# Mutations in a nanobody modelled against the heme-degrading monooxygenase HmoA

Target, HmoA from Actinomycetes: MTVFVTVAAKVKPGSGPGFEEAFAKVSATVKGTPGHVSDRLLRDGSDADRFVLLGTWESEEKFRAWEDAPVHREMTVPFREFWAGPVERTIYHLAVDGADAPGAGR

Starting nanobody (VHH): QVQLVESGGGLVQPGGSLRLSCVDSRSSLDAYTMNWYRQAPGKERELVAALTASGKTKYADSVKGRFTISRDNAKNTVYLQMRDLKPEDTAVYYCNLRSPWDPGYDPWGQGTQVTVSS

A model of the two together, with the target as the first chain:
Amino acid sequence: MTVFVTVAAKVKPGSGPGFEEAFAKVSATVKGTPGHVSDRLLRDGSDADRFVLLGTWESEEKFRAWEDAPVHREMTVPFREFWAGPVERTIYHLAVDGADAPGAGR
Amino acid sequence: QVQLVESGGGLVQPGGSLRLSCVDSRSSLDAYTMNWYRQAPGKERELVAALTASGKTKYADSVKGRFTISRDNAKNTVYLQMRDLKPEDTAVYYCNLRSPWDPGYDPWGQGTQVTVSS
Repeated sequence: MTVFVTVAAKVKPGSGPGFEEAFAKVSATVKGTPGHVSDRLLRDGSDADRFVLLGTWESEEKFRAWEDAPVHREMTVPFREFWAGPVERTIYHLAVDGADAPGAGR
Repeated sequence: QVQLVESGGGLVQPGGSLRLSCVDSRSSLDAYTMNWYRQAPGKERELVAALTASGKTKYADSVKGRFTISRDNAKNTVYLQMRDLKPEDTAVYYCNLRSPWDPGYDPWGQGTQVTVSS
């Protein structure tokens, strides 16, 4: 079952552009990992130093296998210099698709 | 700053049981590797049990079959169930969390004393 994974954090003041470059490097290395579907980097509309990495994976099992693997630590090295606060990771499962809600489509 | 709080220690006779708890007042524990360490007087701190984010467990050989690490995400609590306690298990027990995303996130608790004596 497809899952959505967020990694949310504040980065060092003024380092947003550098963090965006780091994301591009990490994203390139993660492509091809078993179960990886896509990722996006989202910038908070109210705080230019807050970001959410949004990943889509084929299953929770495949995401967790990658997260626990030594290679994950190697792949994510480019992020390490940017963190300026807690790094929060959350796994989401689809509860309701708005396309299936009452009144959807009109 | 993160605060981990251990509890459940005490004085117990050999062969007895204790359940240690470690509470994190913050976010979901399933995003972390959770570790229990212990340190006896005059000895190095040693890993006792670990529970990875994916649910894999690891135990020191000296406690295998006697100790069980687990978590309750609803209560933000990690447990160490200790059975068949021996005098050699006497130590201060510490919990620790490790983030796979931030190596600088490495919080420790203050510890809870376990004393096993006849």

The site comprised target helix residues F63 to D68, H72, R73, T76, F79 and R80, strand residues V7, L53, R89 and I91, and loop residues W83 and V87. All structures and effects reported here were predicted by a structural model, and none was verified by measurement.

Each candidate was built on, and compared with, the best design so far, called the template. Mutations always refer to the nanobody, and numbering is sequential along each chain rather than following an antibody scheme.

## A53T + P100T

In CDR2, the backbone of A53 hydrogen-bonded to target R64, while P100 in CDR3 rested against target E67. The candidate was favored by the calculation and became the template. The threonines kept those contacts, and nanobody T52 and S54 settled against target D68, although D30 and S54 lost backbone hydrogen bonds. Closer CDR2 packing may have helped, but neither mutation was tested alone.

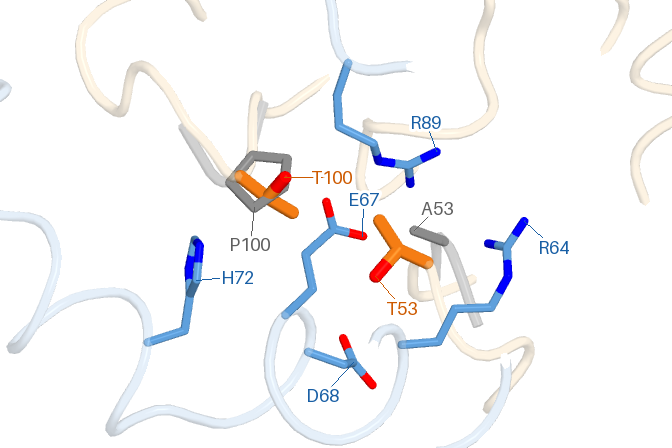
A53T + P100T near target R64, E67 and D68, with old side chains in gray, new ones in orange and target residues in blue. Here and below, any dashes link polar atoms that lie close in one sampled model; the description keeps to bonds found in a majority of the models.

## T53K + S54K

T53 bonded through its backbone to target R64, and S54 lay against R64 and hydrogen-bonded to target D68. With lysines here, the nanobody was expected to be a much weaker binder. K53 formed salt bridges with target E67 and D68 but approached the positive R89, and nanobody T52 lost its hold on D68. Repulsion and bulk probably outweighed the new charge pairs.

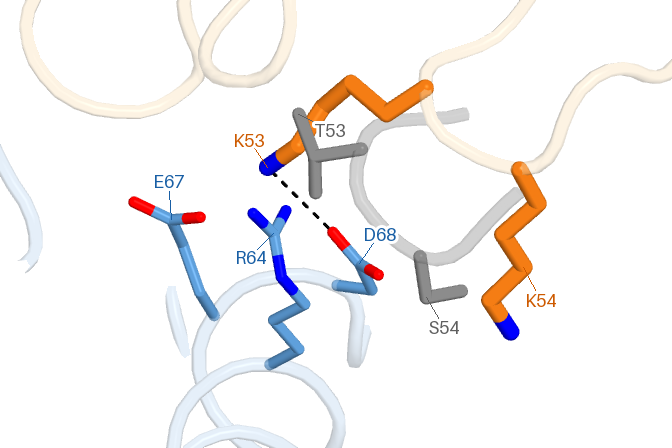
T53K + S54K beside target R64, E67 and D68.

## D30H + D102E

D30 in CDR1 formed salt bridges with target R64 and R89, and D102 in CDR3 contacted target W83 and V87. The calculation strongly disfavored this pair. H30 kept only a backbone bond to R89, whereas E102 added contact with target P86 and a hydrogen bond to the V87 backbone. Losing the negative charge beside the arginines was the likelier cost.

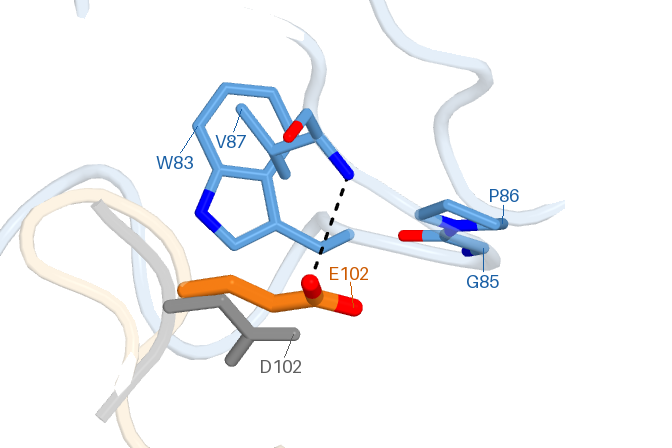
D102E with target W83, P86 and V87.

## D30Q + A31W

These mutations replaced the aspartate paired with target R64 and R89 and the alanine lying against R89. A much weaker binder was expected. The model could not place the nanobody reliably, so no contacts were available to explain the result.

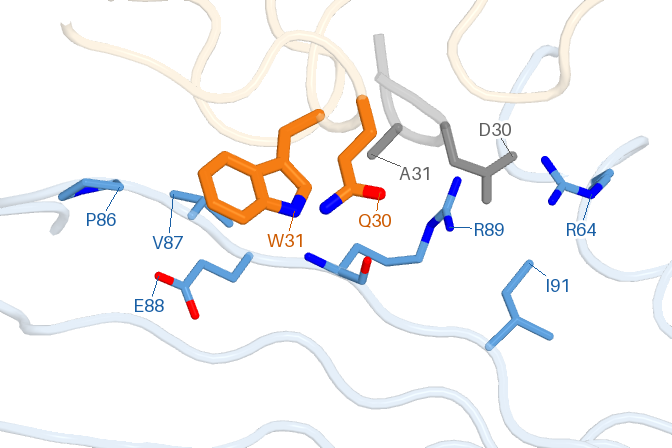
D30Q + A31W near target R64, V87 and R89.

## D30Q + D102M

D30 bridged the target arginines R64 and R89, while D102 sat against target W83 and V87. This candidate was heavily disfavored. Q30 retained the backbone bond to R89 without the salt bridges, and M102 extended onto target G85 and P86. The wider CDR3 contact apparently could not make up for a neutral residue at position 30.

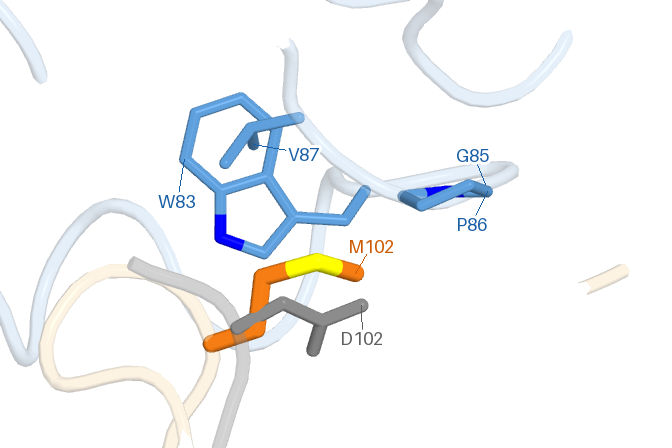
D102M with target W83, G85, P86 and V87.

## D30Y + R98A

D30 paired with target R64 and R89, whereas R98 in CDR3 had no stable partner. The resulting nanobody was expected to bind far more weakly. Y30 only grazed the arginines, nanobody A31 lost contact with R89, and A98 remained unengaged. A large, uncharged ring probably loosened the seating of CDR1.

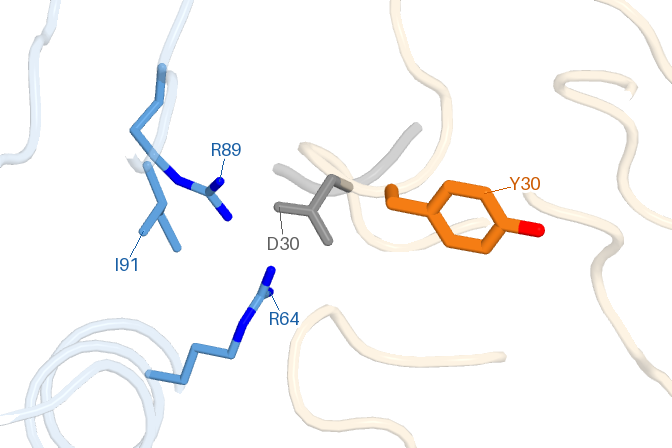
D30Y beside target R64, R89 and I91.

## D30E + P103E

Glutamates replaced D30, the partner of target R64 and R89, and P103, which leaned on target R80 from CDR3. The calculation disfavored them by a wide margin. E30 preserved the aspartate's interactions, and E103 left R80 for a salt bridge with target R73. The contacts did not clearly explain the loss, although a longer acid or the missing proline could have added costly flexibility.

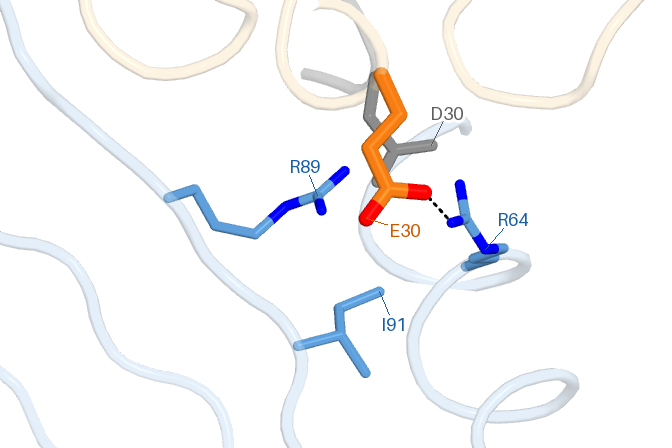
D30E with target R64, R89 and I91.

## W101Y + P103L

W101 in CDR3 filled a pocket lined by target V7, W66, H72, T76, F79, V87 and R89, and P103 touched target R80. The candidate was expected to be a far weaker binder. Y101 kept the tryptophan's hydrogen bonds to target E67 and W83 but lost W66, T76 and F79, while L103 still met R80. The smaller ring probably underfilled the pocket.

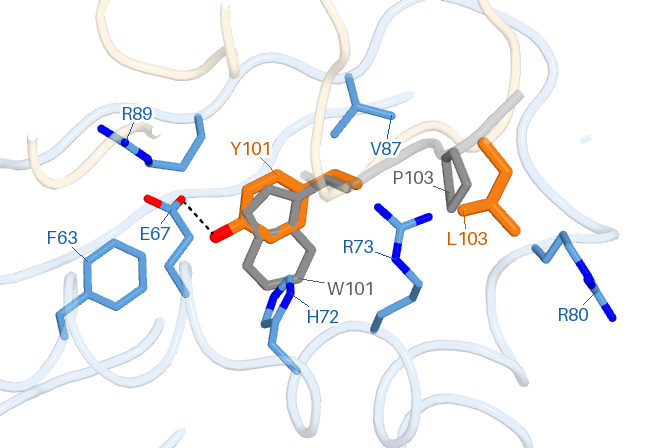
W101Y + P103L among target E67, H72, R80 and V87.

## S28N + R98E

Neither S28 in CDR1 nor R98 in CDR3 touched the target consistently. The calculation favored the candidate, and it became the template. N28 brushed target R89, E98 found no lasting partner, and nanobody W101 lost its contact with R89. These contacts did not account for the gain. R98 had been near target R73 in the starting design, so the charge reversal may have improved longer-range electrostatics.

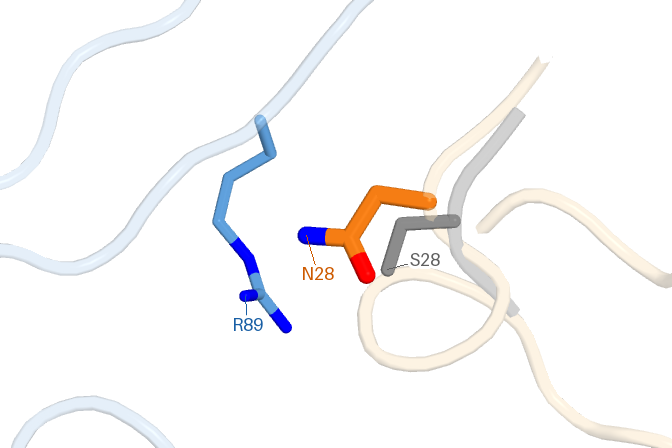
S28N beside target R89.

## T33I + D106S

T33 in CDR1 made only glancing contact with target D68, and D106 in CDR3 had no regular partner. This nanobody was expected to be a stronger binder, and both mutations were carried forward. Neither new residue engaged the target steadily, leaving the improvement unexplained by contacts.

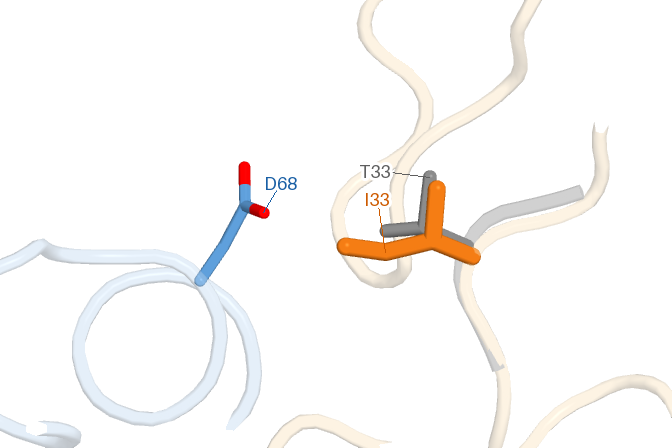
T33I near target D68.

## T100W + W101L

T100 lightly touched target E67, H72, T76 and R80, next to W101 in the pocket. Moving the tryptophan one position earlier was strongly disfavored. W100 took over contacts with target V7, W66 and T76, and L101 met V7, V87 and R89, but the backbone bond to target W83 disappeared. The relocated ring seemingly could not reproduce the original fit.

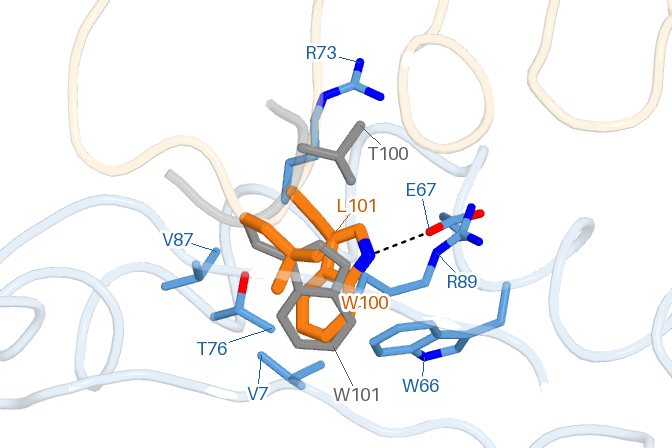
T100W + W101L among target V7, W66, T76 and V87.

## T53S + D102S

In this template, T53 hydrogen-bonded to target R64 and E67, and D102 rested on target W83. The serine pair was expected to make a much weaker binder. Yet S53 added a hydrogen bond to target D68 and S102 bonded to the target V87 backbone. Nanobody S54 lost its packing against D68, but the contacts offered little explanation for so large a drop.

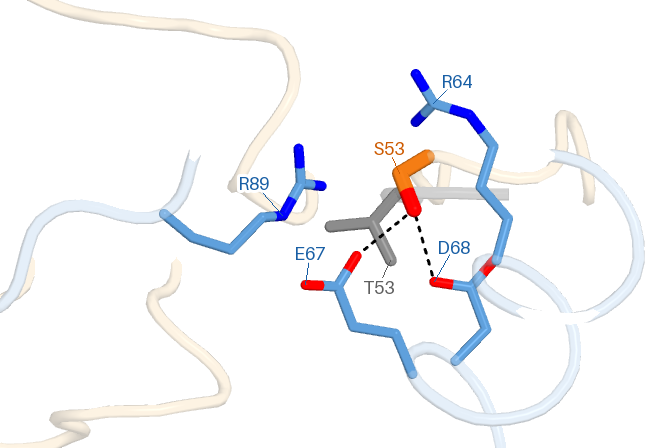
T53S with target R64, E67 and D68.

## D30T + S54E

D30 held target R64 and R89, while S54 contacted target R64 and D68. The calculation came out heavily against this candidate. T30 scarcely reached the arginines, and E54 placed a negative charge beside D68. Lost attraction and new repulsion plausibly both contributed.

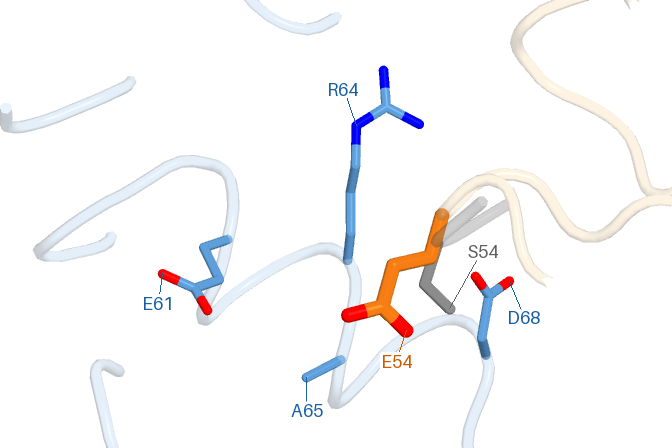
S54E near target E61, R64 and D68.

## T53R + T100P

T53 bonded to target R64 and E67, and T100 skimmed the target helix residues around H72. This combination was strongly disfavored. R53 formed salt bridges with target E67 and D68, and P100 made a backbone bond to target R80, but nanobody T52 and S54 no longer packed against D68. As with lysine, a long positive side chain may have disturbed the fit of CDR2.

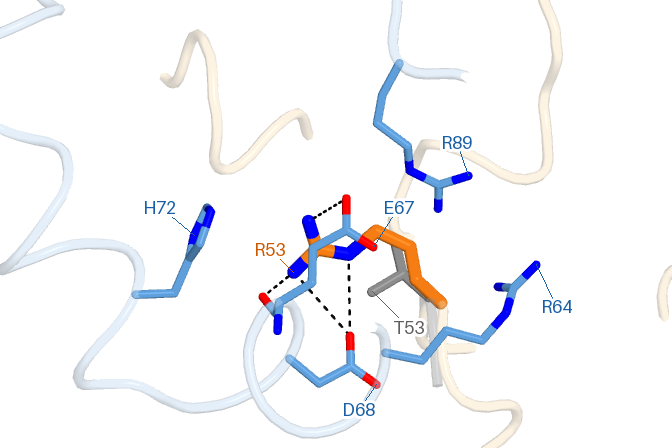
T53R beside target R64, E67 and D68.

## D30E + P103G

D30 combined salt bridges to target R64 and R89 with a backbone bond to R89, and P103 lay against target R80. Much weaker binding was predicted. E30 kept the salt bridges but lost the backbone bond, and G103 hardly reached R80. Both D30E candidates also removed P103, so the effects of acid length and proline loss could not be separated.

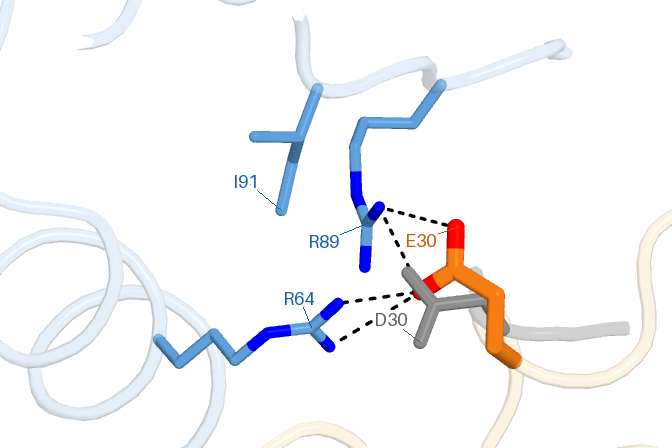
D30E near target R64, R89 and I91.

## Y32M + S54E

Y32 in CDR1 hydrogen-bonded to the backbone of target V87, and S54 to target D68. The candidate was disfavored by the calculation. M32 had no persistent contact, and E54 sat near the acidic target residues E61 and D68. New hydrogen bonds from nanobody D30 and T53 apparently did not offset the missing tyrosine bond and the repulsion.

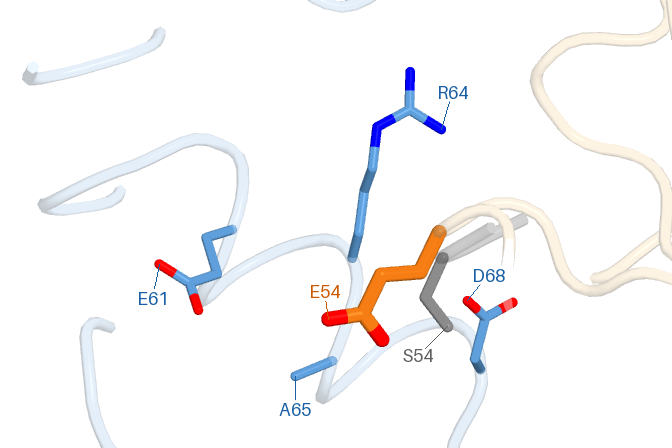
S54E with target E61, R64, A65 and D68.

## Y32G + W101F

Y32 bonded to the target V87 backbone, while W101 occupied the pocket and bonded to target E67. This design was expected to be a far weaker binder. G32 lost the contact, and F101 stayed in the pocket without bonding to E67. Phenylalanine lacks tryptophan's ring NH, which may have mattered, though glycine could also have loosened CDR1.

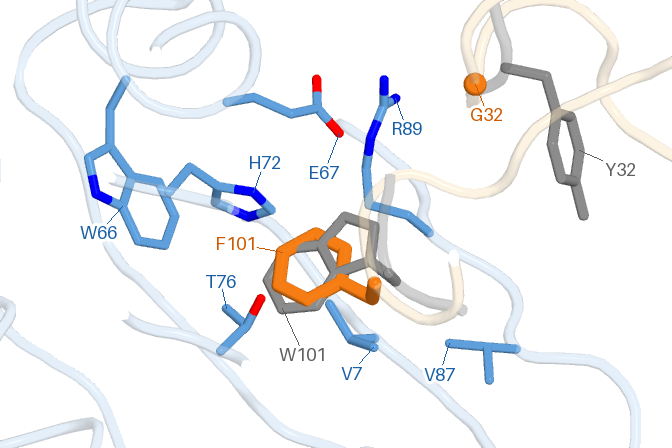
Y32G + W101F among target W66, E67, H72 and V87.

## S54Y + W101K

S54 fitted against target R64 and D68, and W101 against pocket residues including target V7, W66 and V87. The calculation strongly disfavored the pair and yielded no reliable binding arrangement. A charge in a largely nonpolar pocket and crowding at CDR2 were possible causes, but could not be checked against contacts.

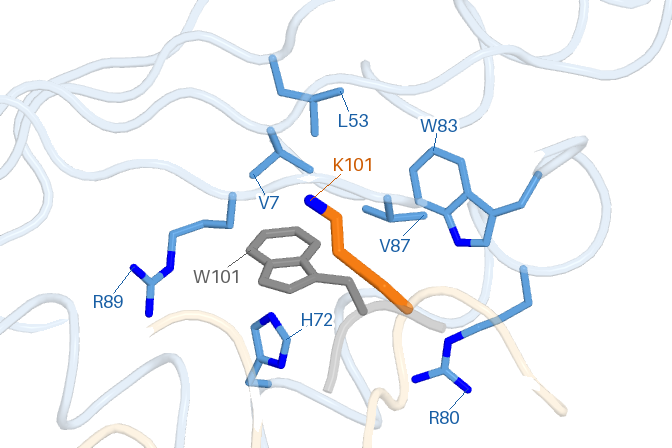
W101K, laid onto the earlier design's pose, with target V7, H72, W83 and V87.

## N28S + T100P

These mutations restored the starting residues where N28 grazed target R89 and T100 grazed target E67, H72, T76 and R80. Predicted binding was essentially unchanged, and the template was retained. S28 had no stable contact, and P100 rested on E67. This hinted that A53T and R98E drove the earlier gains, and T53R the loss in T53R + T100P, although the two reversions could have offset each other.

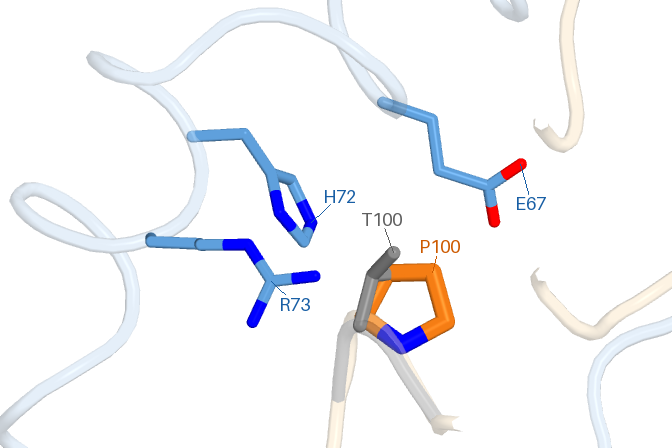
T100P beside target E67, H72 and R73.

## S28N + T33I + A53T + R98E + P100T + D106S

The best design carried these six mutations. It was expected to be a much stronger binder than the starting nanobody, and its interface was modelled with confidence.

Final sequence: QVQLVESGGGLVQPGGSLRLSCVDSRSNLDAYIMNWYRQAPGKERELVAALTTSGKTKYADSVKGRFTISRDNAKNTVYLQMRDLKPEDTAVYYCNLESTWDPGYSPWGQGTQVTVSS

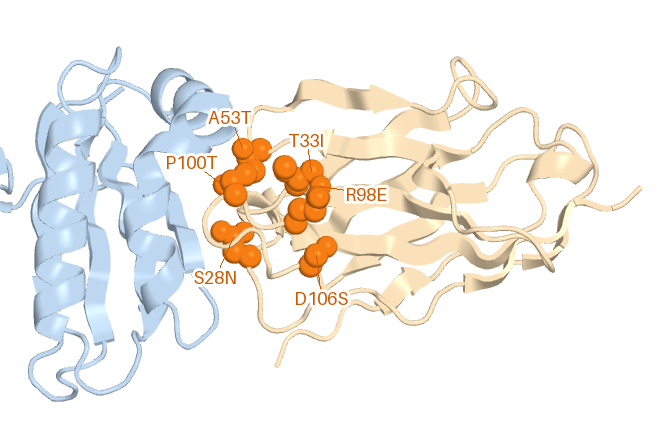
The final complex, with the target in pale blue, the nanobody in pale orange and side chains that differ from the start as orange spheres.

## What the predictions favored against HmoA

The modelled interface rested on three parts of the nanobody. In CDR1, the predictions favored aspartate at position 30, paired with target R64 and R89 and supported by A31 and Y32. In CDR2, they favored the small hydroxyl residues T52, T53 and S54 against target R64, E67 and D68. In CDR3, they favored tryptophan at 101, filling the pocket and bonding to target E67, with D102 on target W83 and P103 on target R80. Because mutations came in pairs, these individual preferences remained inferences.

Disfavored candidates included those that replaced D30, W101 or P103, put long positive residues at 53, or placed charged or bulky residues at 54. Extra salt bridges and hydrogen bonds did not reliably help, and even conservative substitutions appeared among the large losses. The calculation favored keeping the central contacts intact while adjusting the lightly engaged positions around them.